The surface in question is a mostly helical patch, with some adjoining loop, on a CsbD-like domain-containing protein from Pirellulaceae. It mixes methionines and isoleucines with charged and polar side chains, and the binder modelled against it is a nanobody (VHH).

Target sequence: MNWKQVKRQWPAVQNGIKRTWGKIDEMDLKMIHGERESFIRILAQRYHYTEAVAETKVDQFVACLQPDNESHQLPSWVSQRLQRCWDHVHFTSRR

Starting nanobody: DVQLQASGGGSVQAGGSLRLSCVASQNISSFYGMGWYRQVPGSQRERVALIYGERSAVAGSVEGRFTISRDNAKNSIYLQMNNLKPEDSAVYYCRAWRGRDYWGQGTQVTVSS

Structure prediction before any mutation:
Amino acid sequence: MNWKQVKRQWPAVQNGIKRTWGKIDEMDLKMIHGERESFIRILAQRYHYTEAVAETKVDQFVACLQPDNESHQLPSWVSQRLQRCWDHVHFTSRR
Amino acid sequence: DVQLQASGGGSVQAGGSLRLSCVASQNISSFYGMGWYRQVPGSQRERVALIYGERSAVAGSVEGRFTISRDNAKNSIYLQMNNLKPEDSAVYYCRAWRGRDYWGQGTQVTVSS
């Protein structure tokens, strides 16, 4: 996803955030409100990351998101790239 | 060094209102965020309200009853508490964050049924 898509699909993105970062709650999600800089700062605060590390994790997470309105039939090379990206995000973002 | 002074607590009847104030010793525009927390003896502190940049939120249990606000000129945040209930009784703490946490001393709120 890009950040325009994140804003449009914010309710679905919130579910992905909660699955990835268990310390992020509904109040944090309201503060983020689909905004990149807020997400970086709130994630850094909740997990004691530097802002540089938080920025990397946020951008990787958003890059791996699949928009709800895309076709389920992606080219196989795209699907493999998304799967490896998602595995990387889960590995580096686990607690 | 940052000092936070919370005030405005007291005893009220259920349905009443209180306004808490938290004054910082430094310019509050330099913090990434500020908020109000509460604690009942034997429990962990609970987040009640946050203000972060241009956004604010309150906990679901107080939505529609509590409002957080900020006055940069007075280096203060406030918590307007309306329609108070006995379960709102707690020590209320203000917090500011800028690389590390700063906590105020608490102010007691007691709500009688």

Numbering runs sequentially along each chain rather than by an antibody scheme. Every structure and outcome here comes from a prediction, not from a measurement. Each mutant is compared with the parent sequence, meaning the best design so far, and all mutations are in the nanobody. The starting design has no reliable predicted placement on the target.

The first mutant changes D to E at position 101, in CDR3, and predicted binding is about the same. E101 keeps the negative charge and adds a methylene, but makes no consistent contact with the target. The parent sequence stays as it is.

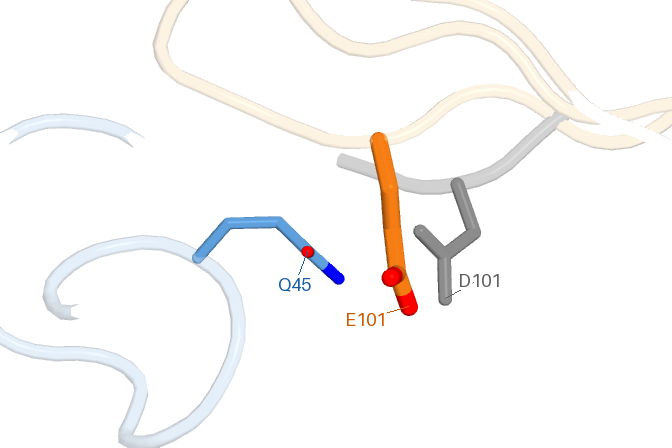
D to E at position 101 near target Q45, with the old side chain gray, the new one orange and target residues blue. Each close-up shows one of several predicted models, with close polar atoms joined by dashes; only those that persist from model to model count as bonds in the text.

Changing W to S at position 97, also in CDR3, makes no real difference to the calculation. A large aromatic ring gives way to a small hydroxyl side chain, but neither version docks convincingly, so this says little about the ring's value in a formed interface. W97 stays.

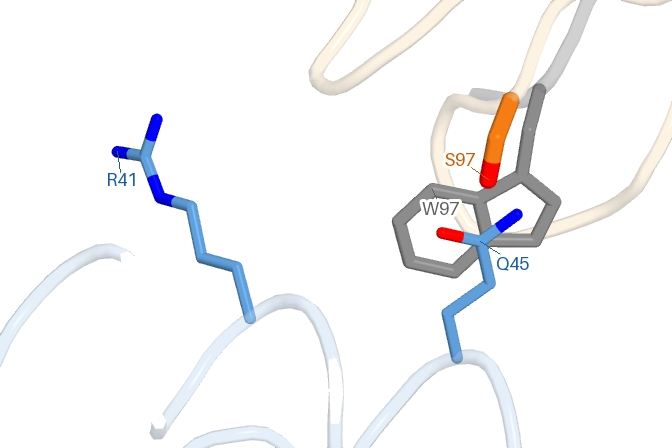
W to S at position 97, shown with target R41 and Q45.

A CDR2 double mutant, R to M at position 55 and S to W at position 56, underperforms in silico. It removes a positive charge and adds hydrophobic bulk. Without a dependable pose, no contact explains the loss, and both mutations are dropped.

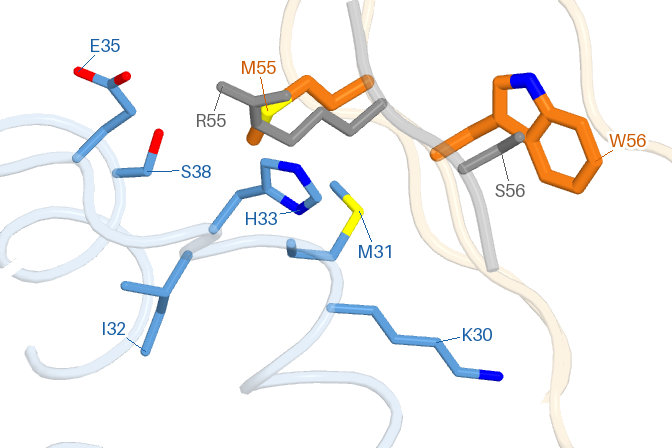
R to M at position 55 and S to W at position 56, with target K30, M31, I32, H33, E35 and S38.

With R to G at position 55 and W to N at position 97, the nanobody is predicted to bind more weakly. CDR2 and CDR3 each lose a large side chain, but the placement remains uncertain and the two effects cannot be separated.

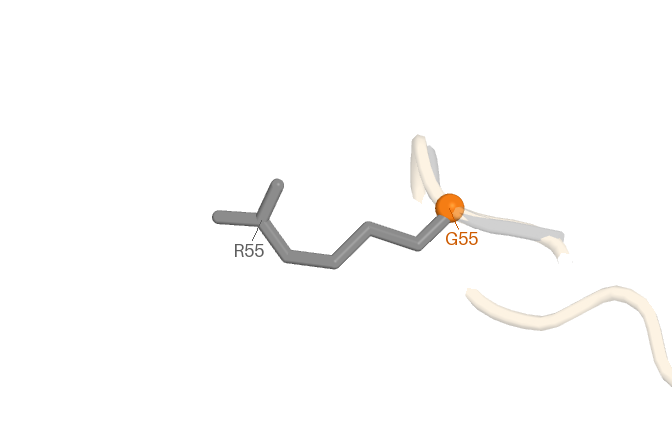
R to G at position 55, with the old binder laid onto the new pose and no target residue close enough to draw.

Pairing R to E at position 55 with V to Y at position 58 is disfavored by the calculation. Again there is no trustworthy pose. All three losing mutants so far replace R55, which hints that the arginine matters, although each carries a second mutation.

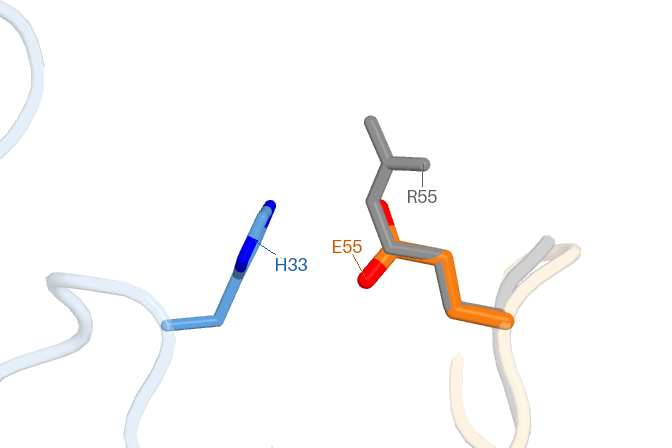
R to E at position 55 near target H33, with the old binder laid onto the new pose.

Next come G to L at position 33, in CDR1, and R to Y at position 98, in CDR3. Predicted binding is stronger, and the nanobody now takes up a defined position. L33 rests against target R41, I42 and Q45, while Y98 lies against target R41.

Leucine supplies a nonpolar surface that glycine lacks, and tyrosine puts a ring beside the target arginine where another arginine might be repelled. Either could account for the gain. Both mutations enter the parent sequence.

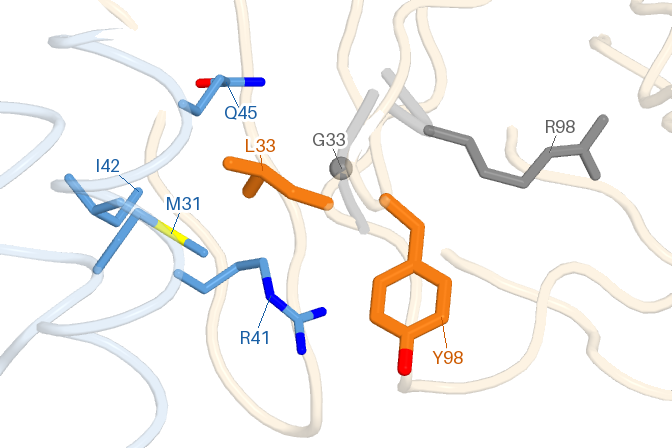
G to L at position 33 and R to Y at position 98, with target M31, R41, I42 and Q45.

Swapping V to F at position 58, in CDR2, leaves the prediction essentially level. Both side chains only graze target M27. The neighboring binder residue A57 gains contact with M27, to no evident benefit, so V58 is retained.

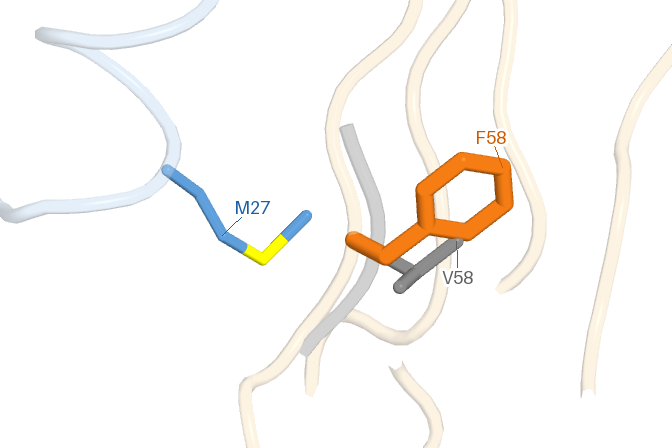
V to F at position 58, beside target M27.

The mutant with A to D at position 57 is predicted to bind far more weakly. In the parent sequence, this CDR2 alanine sits against target K30 and M31; with aspartate, the model no longer settles on a pose. The nearby lysine might seem to invite an acid, but the likely problem is forcing a carboxylate, which prefers water, into a close fit against methionine.

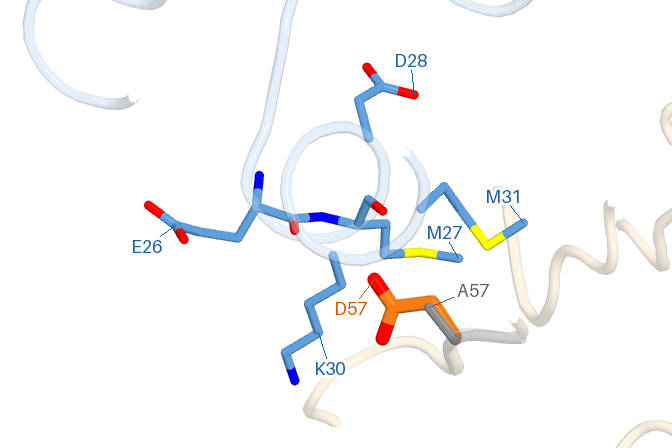
A to D at position 57, with the mutant laid onto the earlier design's pose near target E26, M27, D28, K30 and M31.

Combining L to G at position 33 with R to N at position 55 makes predicted binding much weaker, and the defined pose disappears. Glycine gives up the leucine's packing against target R41, I42 and Q45. R55 in the parent sequence hydrogen bonds to the backbone of target M31 and leans on M31 and H33, which the shorter asparagine may not reach. Either loss could be responsible.

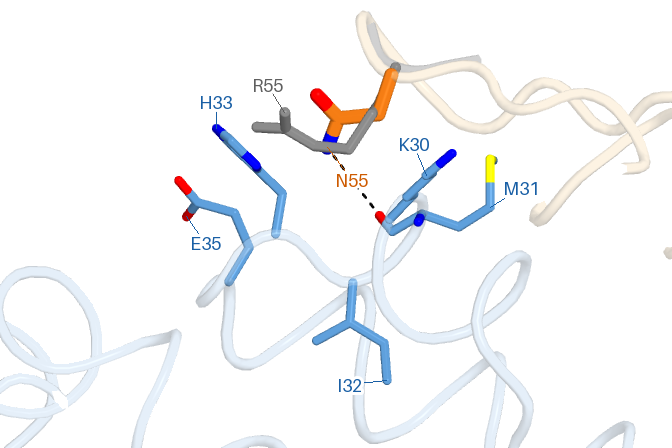
R to N at position 55, with target K30, M31, I32, H33 and E35.

In CDR1, F to S at position 31 outperforms the parent sequence in silico and is carried forward. Both residues hydrogen bond to target R41 through their own backbone, an interaction that needs no ring. Binder Y52 meanwhile loses its hydrogen bond to R41, so the contacts do not explain the improvement.

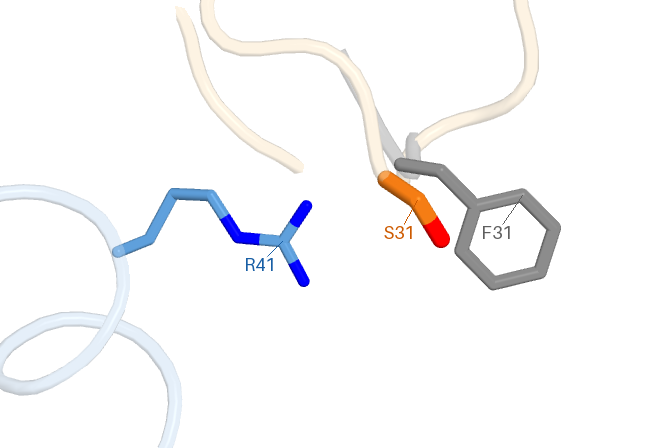
F to S at position 31, next to target R41.

On its own, R to E at position 55 weakens predicted binding. Glutamate still touches target M31, but loses the hydrogen bond to its backbone and the contact with target H33. Arginine can donate to a backbone carbonyl, whereas a charged glutamate cannot. A need for a long donor here would fit every replacement of R55 so far.

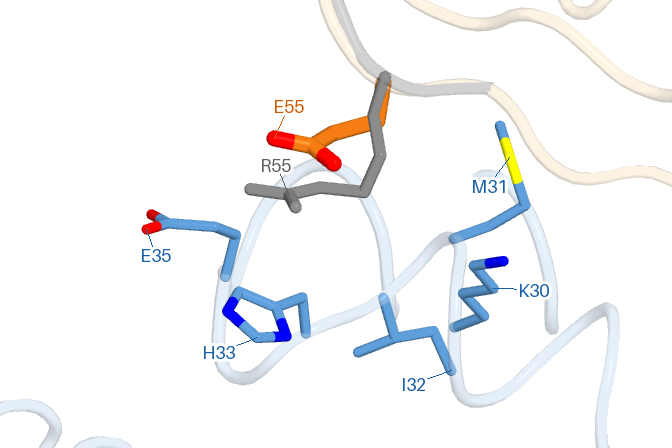
R to E at position 55, shown with target K30, M31, I32, H33 and E35.

The calculation is next given Y to H at position 52, in CDR2, with R to G at position 95, in CDR3, and disfavors the pair. H52 keeps the tyrosine's contacts with target E37, S38 and R41 and adds a hydrogen bond to S38. G95 loses the arginine's contact with target Q45. That loss, or the smaller and more polar ring at 52, may outweigh the new bond.

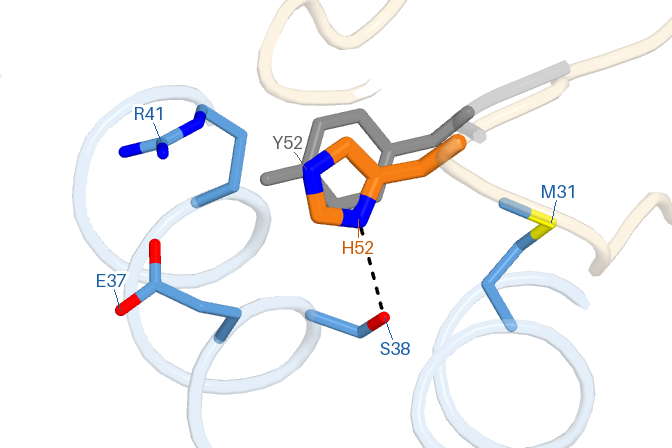
Y to H at position 52, among target M31, E37, S38 and R41.

Predicted binding holds steady with V to L at position 58. Leucine, like valine, only brushes target M27. Binder A57 picks up contact with M27, while binder Y52 loses contact with target E37. Since V, F and L perform alike, position 58 looks peripheral, and the valine remains.

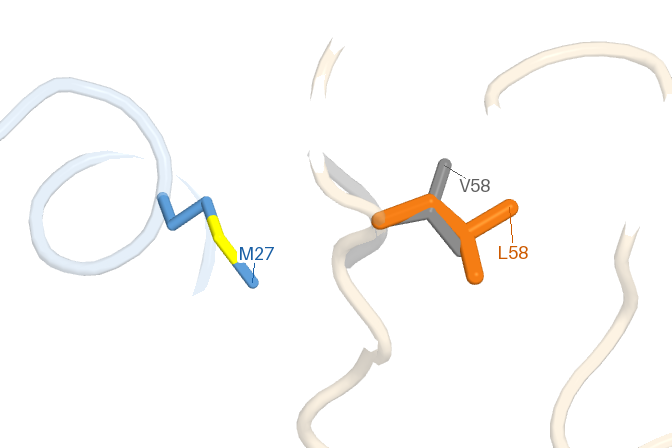
V to L at position 58, alongside target M27.

Mutating A to F at position 59, in CDR2, is strongly disfavored by the calculation. The alanine makes only glancing contact with target M27, yet the phenylalanine mutant cannot be placed reliably. There may be no room for a ring here, so a light contact should not be read as spare space.

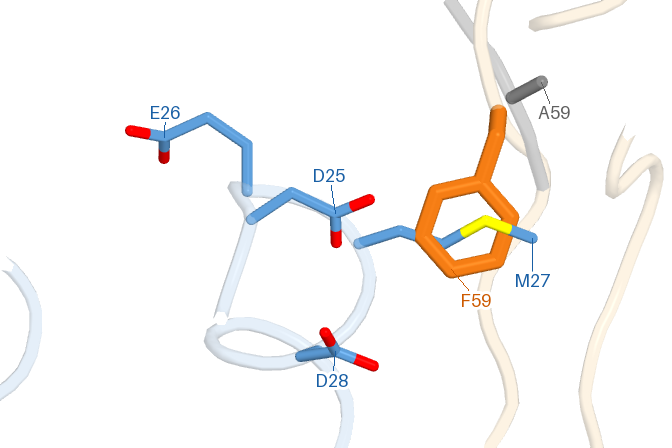
A to F at position 59, with the mutant laid onto the earlier design's pose near target D25, E26, M27 and D28.

With L to Q at position 33, the nanobody is predicted to bind more weakly. Glutamine stays against target R41 and Q45 and adds a hydrogen bond to the R41 backbone, but no longer touches target I42. Binder Y52 also slips away from target E37. The new polar bond apparently does not repay the lost hydrophobic contact.

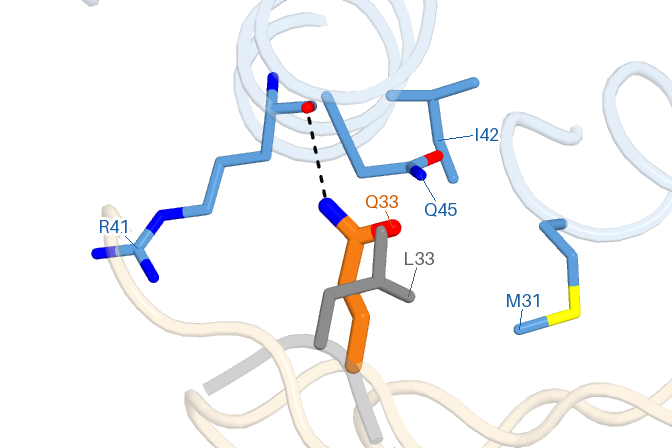
L to Q at position 33, with target M31, R41, I42 and Q45.

The mutation of L to N at position 50, in CDR2, underperforms in silico. Both residues contact target M27 and M31, so a change of partners is not the explanation. Chemistry offers a likely one: two methionines suit a hydrocarbon side chain better than an amide that needs hydrogen bonds.

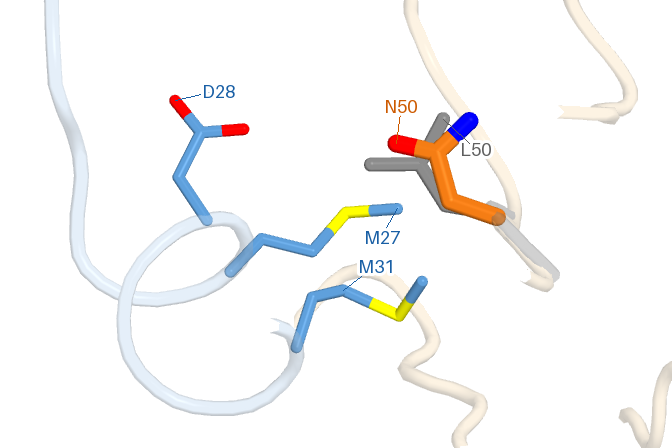
L to N at position 50, near target M27, D28 and M31.

For L to Y at position 33 together with R to K at position 95, predicted binding is far weaker. Y33 touches target I42 and Q45 but loses R41, and K95 hardly reaches the Q45 that arginine rests on. Binder A57 gains target M27, and binder Y52 loses target E37. Tyrosine may be too bulky for the leucine's site, though the shorter lysine could share the blame.

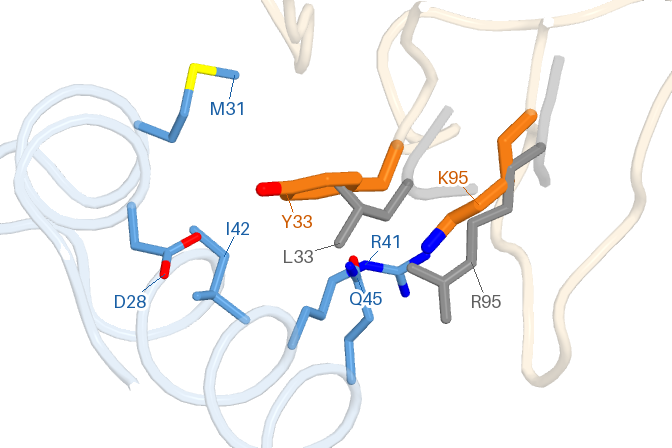
L to Y at position 33 and R to K at position 95, with target D28, M31, R41, I42 and Q45.

The mutant with Y to F at position 52 is predicted to bind more tightly and becomes the parent sequence. The ring keeps its place against target E37, S38 and R41, and binder Y98 gains a contact with target E51. The tyrosine's hydrogen bond to R41 is already gone in this background, so removing the hydroxyl may spare the cost of partly burying an unpaired polar group.

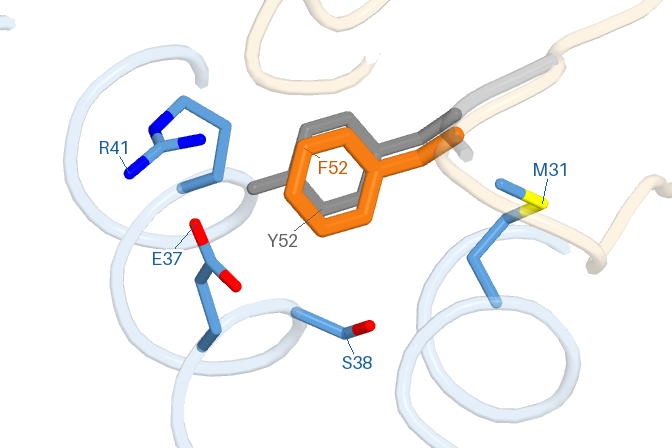
Y to F at position 52, shown with target M31, E37, S38 and R41.

Changing E to D at position 54, in CDR2, is neutral in silico. Neither acid holds a lasting contact with the target, which probably explains why the length is unimportant. E54 is kept.

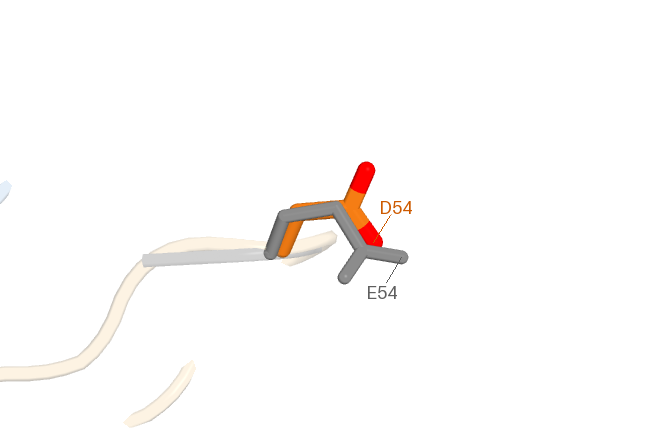
E to D at position 54, with no target residue close enough to draw.

The best design overall carries F to S at position 31, G to L at position 33, Y to F at position 52 and R to Y at position 98. It is predicted to bind far more tightly than the starting nanobody, with a confidently modelled interface.

Final sequence: DVQLQASGGGSVQAGGSLRLSCVASQNISSSYLMGWYRQVPGSQRERVALIFGERSAVAGSVEGRFTISRDNAKNSIYLQMNNLKPEDSAVYYCRAWYGRDYWGQGTQVTVSS

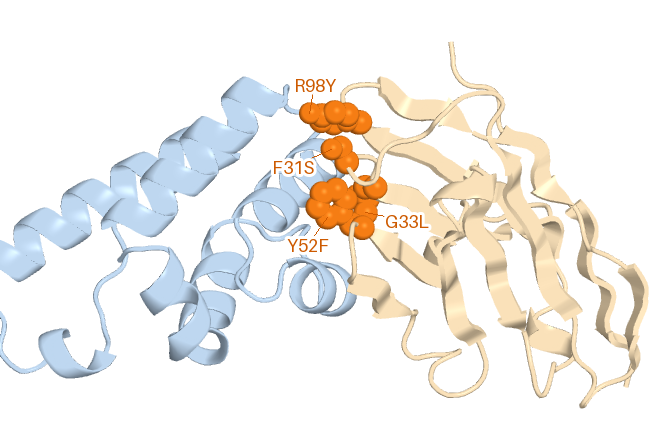
The whole final complex, with the target pale blue, the binder pale orange and side chains that differ from the start as orange spheres.

Against this target, the predictions favor nonpolar packing in two neighboring areas. Around target R41, I42 and Q45, they prefer a medium aliphatic side chain at binder position 33 and a plain aromatic ring at 52. Binder W97 and Y98 also lie against R41, and R95 against Q45, though their separate contributions are not established. Position 31 bonds through its backbone, and serine is favored there over phenylalanine.

Around target M27 and M31, the predictions favor hydrophobic L50, small alanines at 57 and 59, and arginine at 55, which in the final model rests on target M31 and H33. The nanobody framework adds modelled salt bridges, from R47 to target D25 and D28 and from E63 to target K30, although R47 also sits near the like charge of target R46. Neither framework position is tested by mutation.

By the same predictions, the things to avoid are an acid at 55 or 57, a large ring at 59, and polar amides in place of the leucines at 33 and 50, even when a new hydrogen bond appears. The single mutations tried at 54, 58 and 101 make little computed difference.